The starting design is an 80-residue helical minibinder aimed at a DUF503 domain-containing protein from a Syntrophomonadaceae bacterium.

Target: MFVAYGKAEIYLPYSQSLKDKRMLVKGVIDRLRKRFSISVAEIDCHELRQRSIIGFSLVSHQNRDLENFLHVIEETLYFYSDQMEITSFHYEINDVFTP

Starting design: NNEEDILQALAELVADVVAELFQLKEEGQEELVREMRQIMKRGLARFLEEAEGLDREEIERKKEELREEFRAEIEELKAQ

In silico complex, binder last:
Amino acid sequence: MFVAYGKAEIYLPYSQSLKDKRMLVKGVIDRLRKRFSISVAEIDCHELRQRSIIGFSLVSHQNRDLENFLHVIEETLYFYSDQMEITSFHYEINDVFTP
Amino acid sequence: NNEEDILQALAELVADVVAELFQLKEEGQEELVREMRQIMKRGLARFLEEAEGLDREEIERKKEELREEFRAEIEELKAQ
């Protein structure tokens, strides 16, 4: 059993209000939540017009499934690249049963 | 199905610690990060053993119990 978790920091250069930012971030999160067994949310920068930190976690029996899902997360964020910039993308994958 | 409910609960339990874990990493608190990772892994392993065969309501109840245990253990860890 493997667990993946991480965060993506994004910059939204064209967002003009908290409403604009929250609508865009919600769209990204809703698109990501259509995947199996994923937990995703904005975890920081909630009151910033042009910044967001999106946290995510995934669990699977197979490491390969997690690598594929992490790739899909990154591709989904790049799908919005005309509206946002990924300034960092950090994650860890661990086997639940090994030290 | 039972397995999907278990996997979703595990993902949600991991999500509860993600922000704190990465904040500690950015602060250079590597010993706390290692200890927090171990708290999480031990809890997830126990949950996997105990949740097998439970229905959705029982899985949700077990998830909330572990969520509270994570919170308490992490607070104790940070108080040292």

Binder helix 1 lies across the target's sheet, with L10 on target V59 and V14, V18, L21 and F22 gathered around target Y5. Helix 2 uses L44, A45 and L48 to cover target V96, F97 and M1. At the rim, binder K25 and R37 form salt bridges with target E92, and binder E26 with target K7. All structures here are models, and their effects on binding are predicted rather than measured.

## Round 1: Q8, L10, L21 and R37

Introducing Q8->M + L10->F + L21->V + R37->F is predicted to lower binding sharply. The variant has no reliable pose, so only the old contacts are available to reason from. Valine shortens the side chain resting on target Y5, F37 cannot form a salt bridge with target E92, and F10 puts a rigid ring where leucine met target V59. Any of these could contribute.

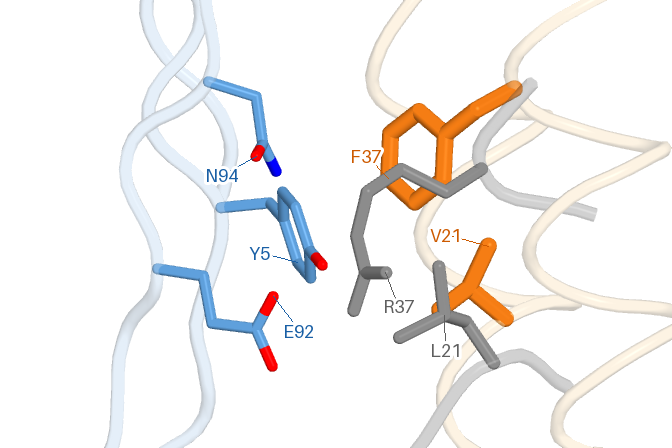
R37->F and L21->V near target Y5, E92 and N94, with old side chains in gray, new ones in orange and target residues in blue. Throughout, dashed lines are the polar contacts of just the one model drawn; the text follows the consensus of the predictions, so the two can differ.

## Round 2: E12, A19, R37 and L44

E12->H + A19->V + R37->P + L44->Y likely makes a much looser binder than the starting design. Again the model cannot place it with confidence. Proline lacks a backbone NH and may disrupt helix 2, while valine and tyrosine add bulk where A19 met target I43 and L44 met target V96.

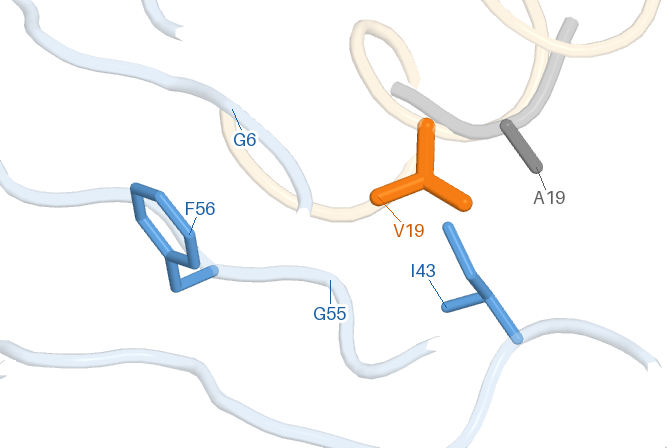
A19->V, overlaid on the earlier design's pose, near target G6, I43, G55 and F56.

## Round 3: L7, E26, R37 and L48

If L7->N + E26->Q + R37->M + L48->M is introduced, the predicted verdict is impaired binding. Neutral Q26 gives up the salt bridge to target K7, and M37 trades the one to target E92 for packing on target Y5 and N94. N7 shifts from target M1 to V59, while M48 keeps leucine's partners.

Binder F22 also loses target H90 and Y91, and binder M40 loses target Y5. The cost may come from this combined loss of charge pairing and packing.

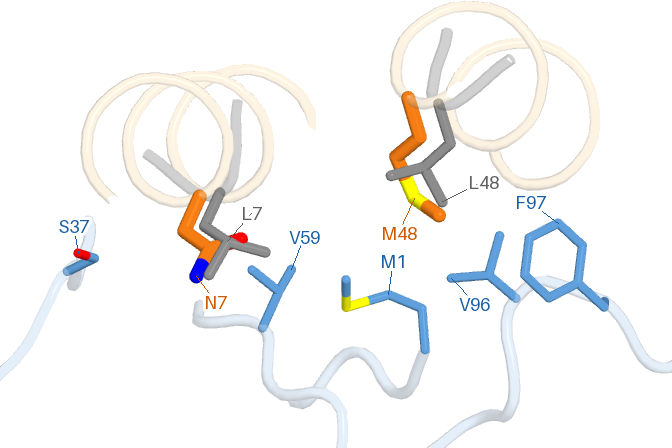
L7->N and L48->M near target M1, V59, V96 and F97.

## Round 4: A15

Introducing A15->L is predicted to raise binding greatly, and this variant becomes the current lead. Alanine only grazed target S39 and S57. Leucine reaches target S39, V40, I43, G55 and F56.

Glycine has no side chain, so target G55 plausibly leaves a hollow in the sheet that a methyl group cannot fill. Leucine can bury that surface and is also comfortable in a helix. The gain belongs to this change alone, and it comes despite binder E26 now sitting near the like-charged target E9.

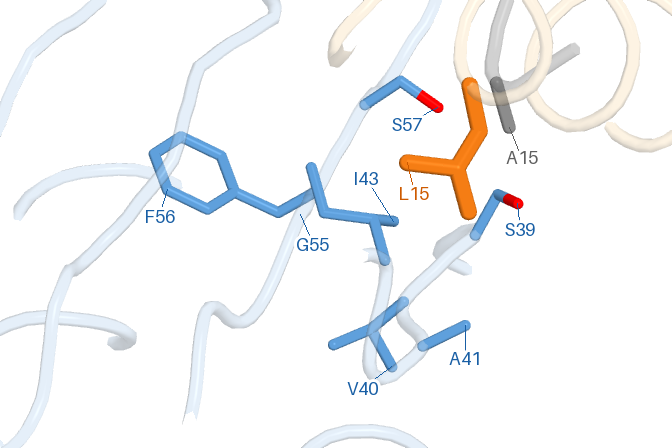
A15->L among target S39, V40, I43, G55 and F56.

## Round 5: E26

E26->D likely makes the binder neither tighter nor looser than the current lead, and is not kept. The shorter acid still pairs with target K7 and still sits near target E9. Binder V18 loses contact with target G6 at no evident cost. Either length of acid seems to serve here.

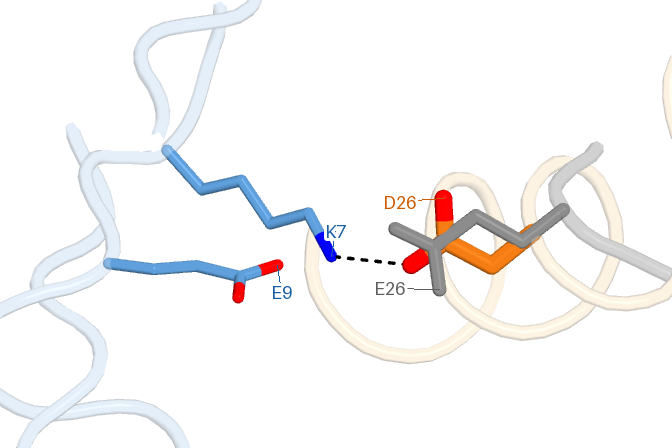
E26->D beside target K7 and E9.

## Round 6: L10, V14, L48 and R56

If L10->M + V14->T + L48->Y + R56->E is introduced, the predicted verdict is improved binding, and all four changes join the current lead. Flexible M10 keeps target V59 and also reaches target M1. T14, close to valine in shape, keeps target V3, Y5 and S57. Y48 lays an aromatic ring against the same target M1 and F97 that leucine touched, and E56, on helix 3, makes no lasting contact.

Binder A11 gains packing on target S57 and binder E49 on target F97, while binder L44 eases off target V96. Better coverage of the patch formed by the target's two ends is a reasonable explanation, but no single change can take the credit.

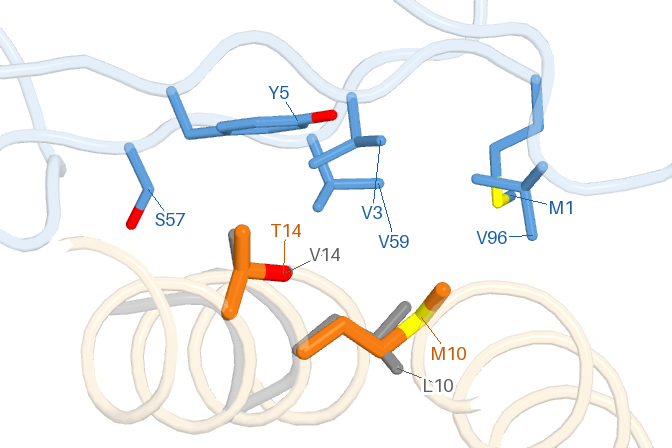
V14->T and L10->M near target M1, V3, Y5, S57 and V59.

## Round 7: E4, V18, L21 and F22

Introducing E4->N + V18->T + L21->R + F22->W is predicted to lower binding. R21 looks attractive, adding a hydrogen bond to target Y5 and a salt bridge to target E92. However, T18 only skims target Y5 and G6, and W22 keeps target K7 and H90 while losing Y5, G6 and Y91. N4 drops a marginal contact with target S37, and binder E49 leaves target F97.

The new polar contacts apparently do not repay the lost packing. The current lead stands.

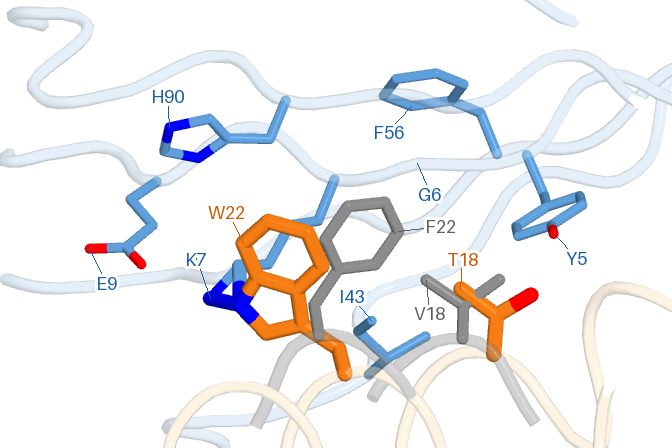
F22->W and V18->T near target Y5, G6, K7, I43 and H90.

## Round 8: L7

L7->M likely leaves binding about as tight as the current lead's, so leucine stays. Methionine keeps target M1 and adds V59. Binder M10 already covers both, which may be why the extra contact earns nothing.

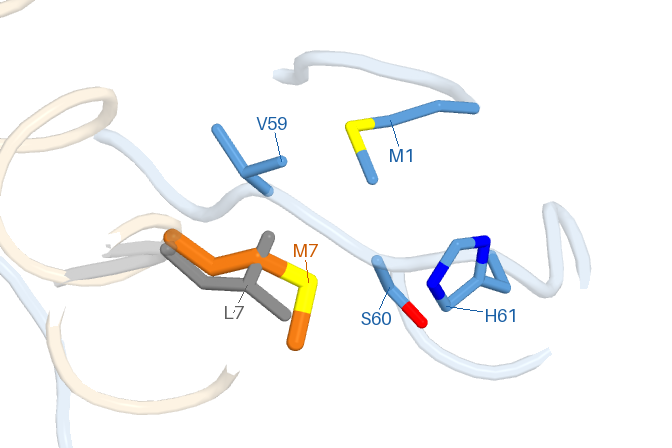
L7->M near target M1, V59, S60 and H61.

## Round 9: V18, L21, F22 and K25

If V18->I + L21->W + F22->Y + K25->R is introduced, the predicted verdict is impairment. Every side chain grows, yet together they cover less. I18 keeps target Y5 but loses G6, and Y22 keeps target G6 and K7 but loses Y5, H90 and Y91. W21 and R25 merely preserve the contacts with target Y5 and E92.

Enlarging these neighbors all at once may crowd the ring at 22 out of its seat. A new contact between binder A11 and target L58 does not rescue the set.

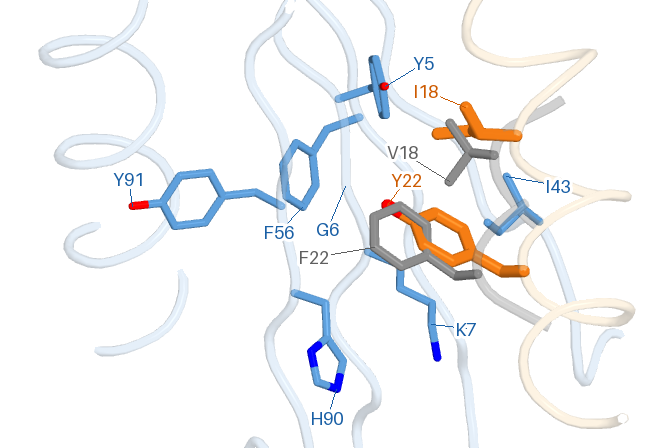
F22->Y and V18->I near target Y5, G6, K7, H90 and Y91.

## Round 10: Q38

Introducing Q38->N is predicted to leave binding intact. Neither amide makes a lasting contact with the target, so shortening this helix 2 side chain has little to affect. The current lead keeps glutamine.

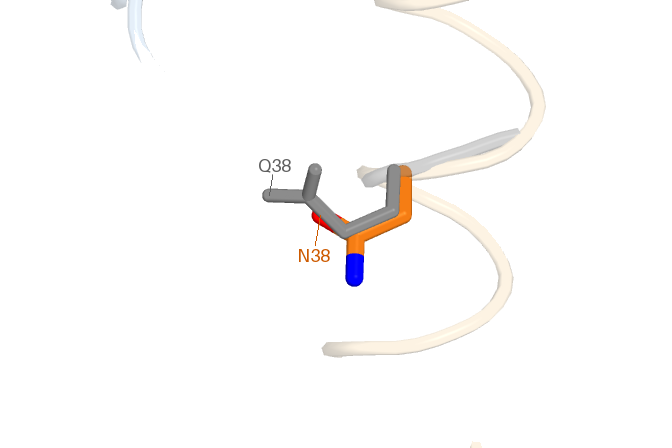
Q38->N, with no target residue near enough to be drawn.

## Round 11: A11, A19, M40 and L44

A11->G + A19->G + M40->Y + L44->M likely makes a looser binder than the current lead. G11 keeps the backbone hydrogen bond to target S57 but has no methyl to pack there, and the two glycines may also destabilize helix 1. Y40 leaves target Y5 and only brushes V3 and V96.

There are gains, including M44 on target V96 and a hydrogen bond from binder R37 to target Y5. Against these, binder K41 loses target D95 and V96, and binder E49 loses target F97, suggesting a poorer hold on the target's tail.

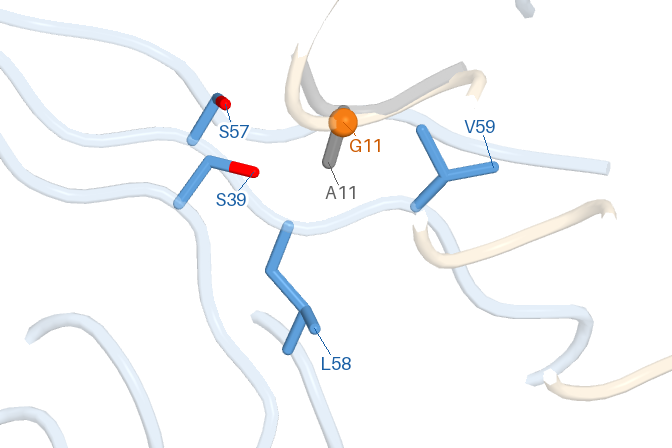
A11->G near target S39, S57, L58 and V59.

## Round 12: A11, V18, R37 and E49

If A11->R + V18->D + R37->Y + E49->M is introduced, the predicted verdict is severe impairment, with no dependable pose. A11 sits tight against target S57, where arginine probably has no room. D18 would put a charge where valine packed on target Y5 and G6, and burying an unpaired carboxylate is costly. Both are plausible causes, though the helix 2 changes cannot be excluded.

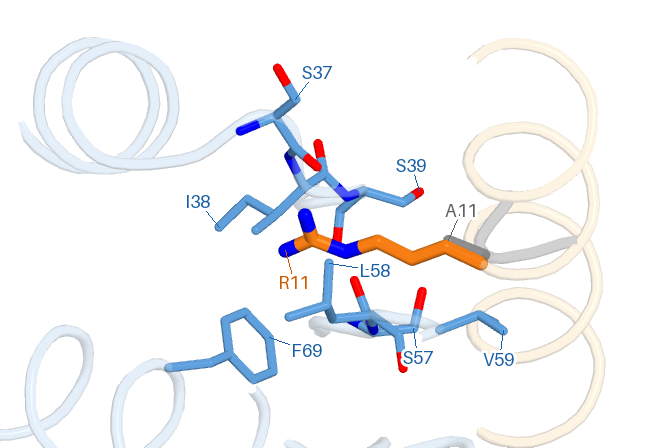
A11->R, overlaid on the earlier design's pose, near target S39, S57, L58 and V59.

## Round 13: M10, L21, K25 and K41

Introducing M10->R + L21->F + K25->Y + K41->R is predicted to lower binding steeply, and no convincing pose emerges. R10 brings a charge to the nonpolar target M1 and V59, and Y25 cannot keep the salt bridge to target E92. Even the conservative R41 changes the group that hydrogen-bonds to the backbone of target D95. Their separate effects are unknown.

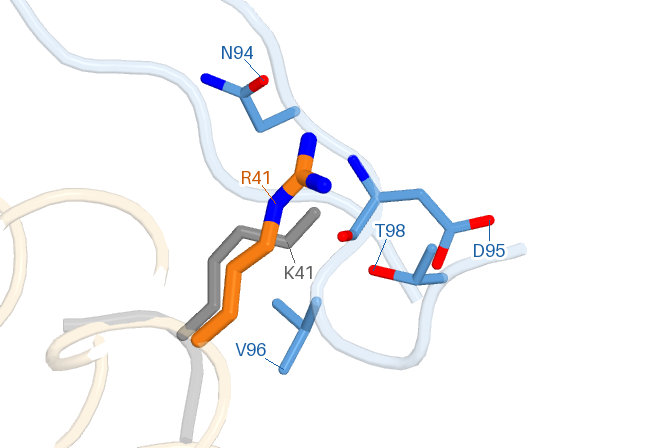
K41->R, overlaid on the earlier design's pose, near target N94, D95, V96 and T98.

## Round 14: E52

E52->Q likely makes the binder neither tighter nor looser than the current lead, and is dropped. This loop position stays off the target with or without its charge. Binder A11 picks up target L58, with no evident benefit.

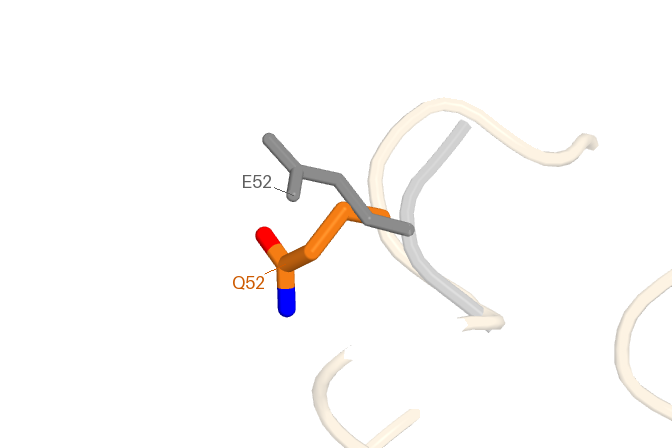
E52->Q, with no target residue within drawing range.

## Round 15: Q8, M10, L15 and F22

If Q8->R + M10->V + L15->I + F22->T is introduced, the predicted verdict is a large impairment. T22 retains only target K7, abandoning the ring's contacts with target Y5, G6, H90 and Y91. I15, branched closer to the backbone than leucine, keeps most of its site but misses target I43. V10 still meets target M1 and V59, and R8 loses glutamine's light contacts around target S37.

Shrinking F22 removes the most packing, but the change at 15 may share the blame.

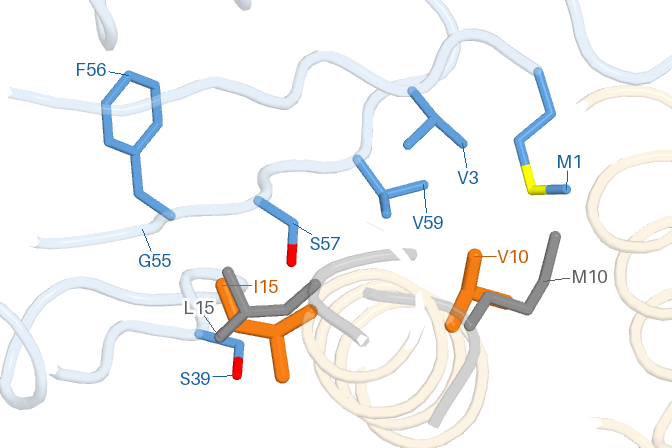
L15->I and M10->V near target M1, S39, G55, F56 and V59.

## Round 16: F70

Introducing F70->L is predicted to leave binding essentially unchanged. The position is on helix 3, and neither side chain engages the target. The current lead keeps phenylalanine.

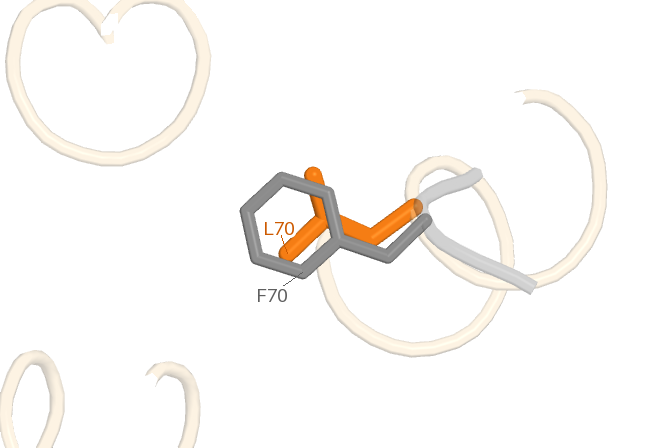
F70->L, with no target residue close enough to show.

## Round 17: Y48

Y48->F likely binds about as tightly as the current lead, so tyrosine stays. Phenylalanine rests on the same target M1 and F97. This suggests that the ring supplies the contact and the hydroxyl is dispensable.

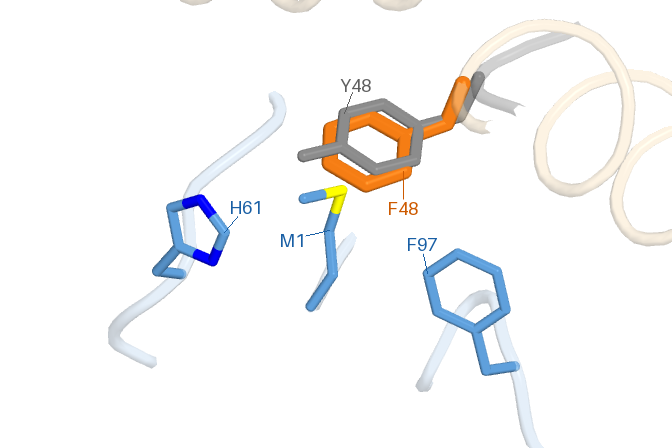
Y48->F beside target M1, H61 and F97.

## Round 18: E4, F22, R37 and M40

If E4->D + F22->W + R37->T + M40->L is introduced, the predicted verdict is no real change, and the set is not kept. Here W22 holds all of phenylalanine's partners and adds target E92, while binder L44 gains target V3. Meanwhile T37 gives up the salt bridge to target E92, and binder V18 and L40 lose their packing on target Y5.

Gains and losses may cancel. Compared with round 7, this suggests that tryptophan can fit at 22, depending on its neighbors. It also suggests that the R37 salt bridge is not essential.

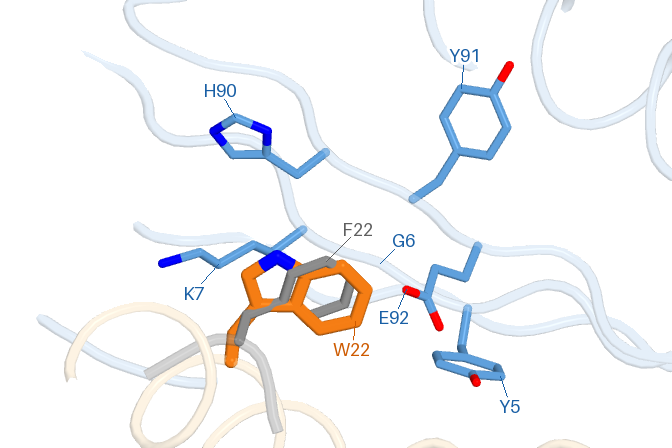
F22->W among target Y5, G6, K7, H90, Y91 and E92.

## The final design

The best design overall carries A15->L from round 4 and L10->M + V14->T + L48->Y + R56->E from round 6. It has a confidently modelled interface and is predicted to bind far better than the start.

Final design: NNEEDILQAMAELTLDVVAELFQLKEEGQEELVREMRQIMKRGLARFYEEAEGLDEEEIERKKEELREEFRAEIEELKAQ

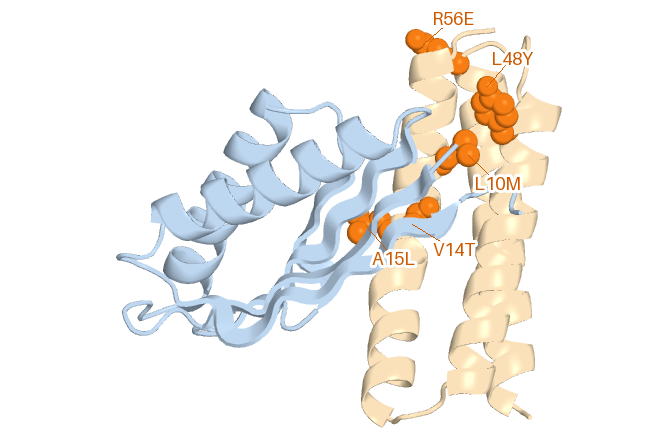
The final complex, with the target in pale blue, the binder in pale orange and side chains that differ from the start as orange spheres.

## What this target wants

The predictions favor a helix packed closely against the sheet. The clearest preference is leucine over alanine at binder position 15, reaching the surface around target G55 and I43. They also favor a broad aromatic contact at 22, spanning target Y5, K7 and H90, with alanine at 11, valine or threonine at 14, valine at 18 and leucine at 21, though that evidence comes from grouped changes.

Around target M1, V59 and F97, the models favor hydrophobic cover: leucine or methionine at binder 7, methionine at 10, and tyrosine or phenylalanine at 48. At the rim, the best design keeps binder K25 against target E92, binder K41 on the backbone of target D95, and an acid at 26, of either length, facing target K7.

The things to avoid, judging from sets predicted to bind worse, are charges at binder 10, 11 or 18, a small residue at 22, proline or glycine within the contacting helices, and enlarging several neighbors around target Y5 together. Conservative changes away from the interface, at binder 38, 52 and 70, are predicted to make little difference.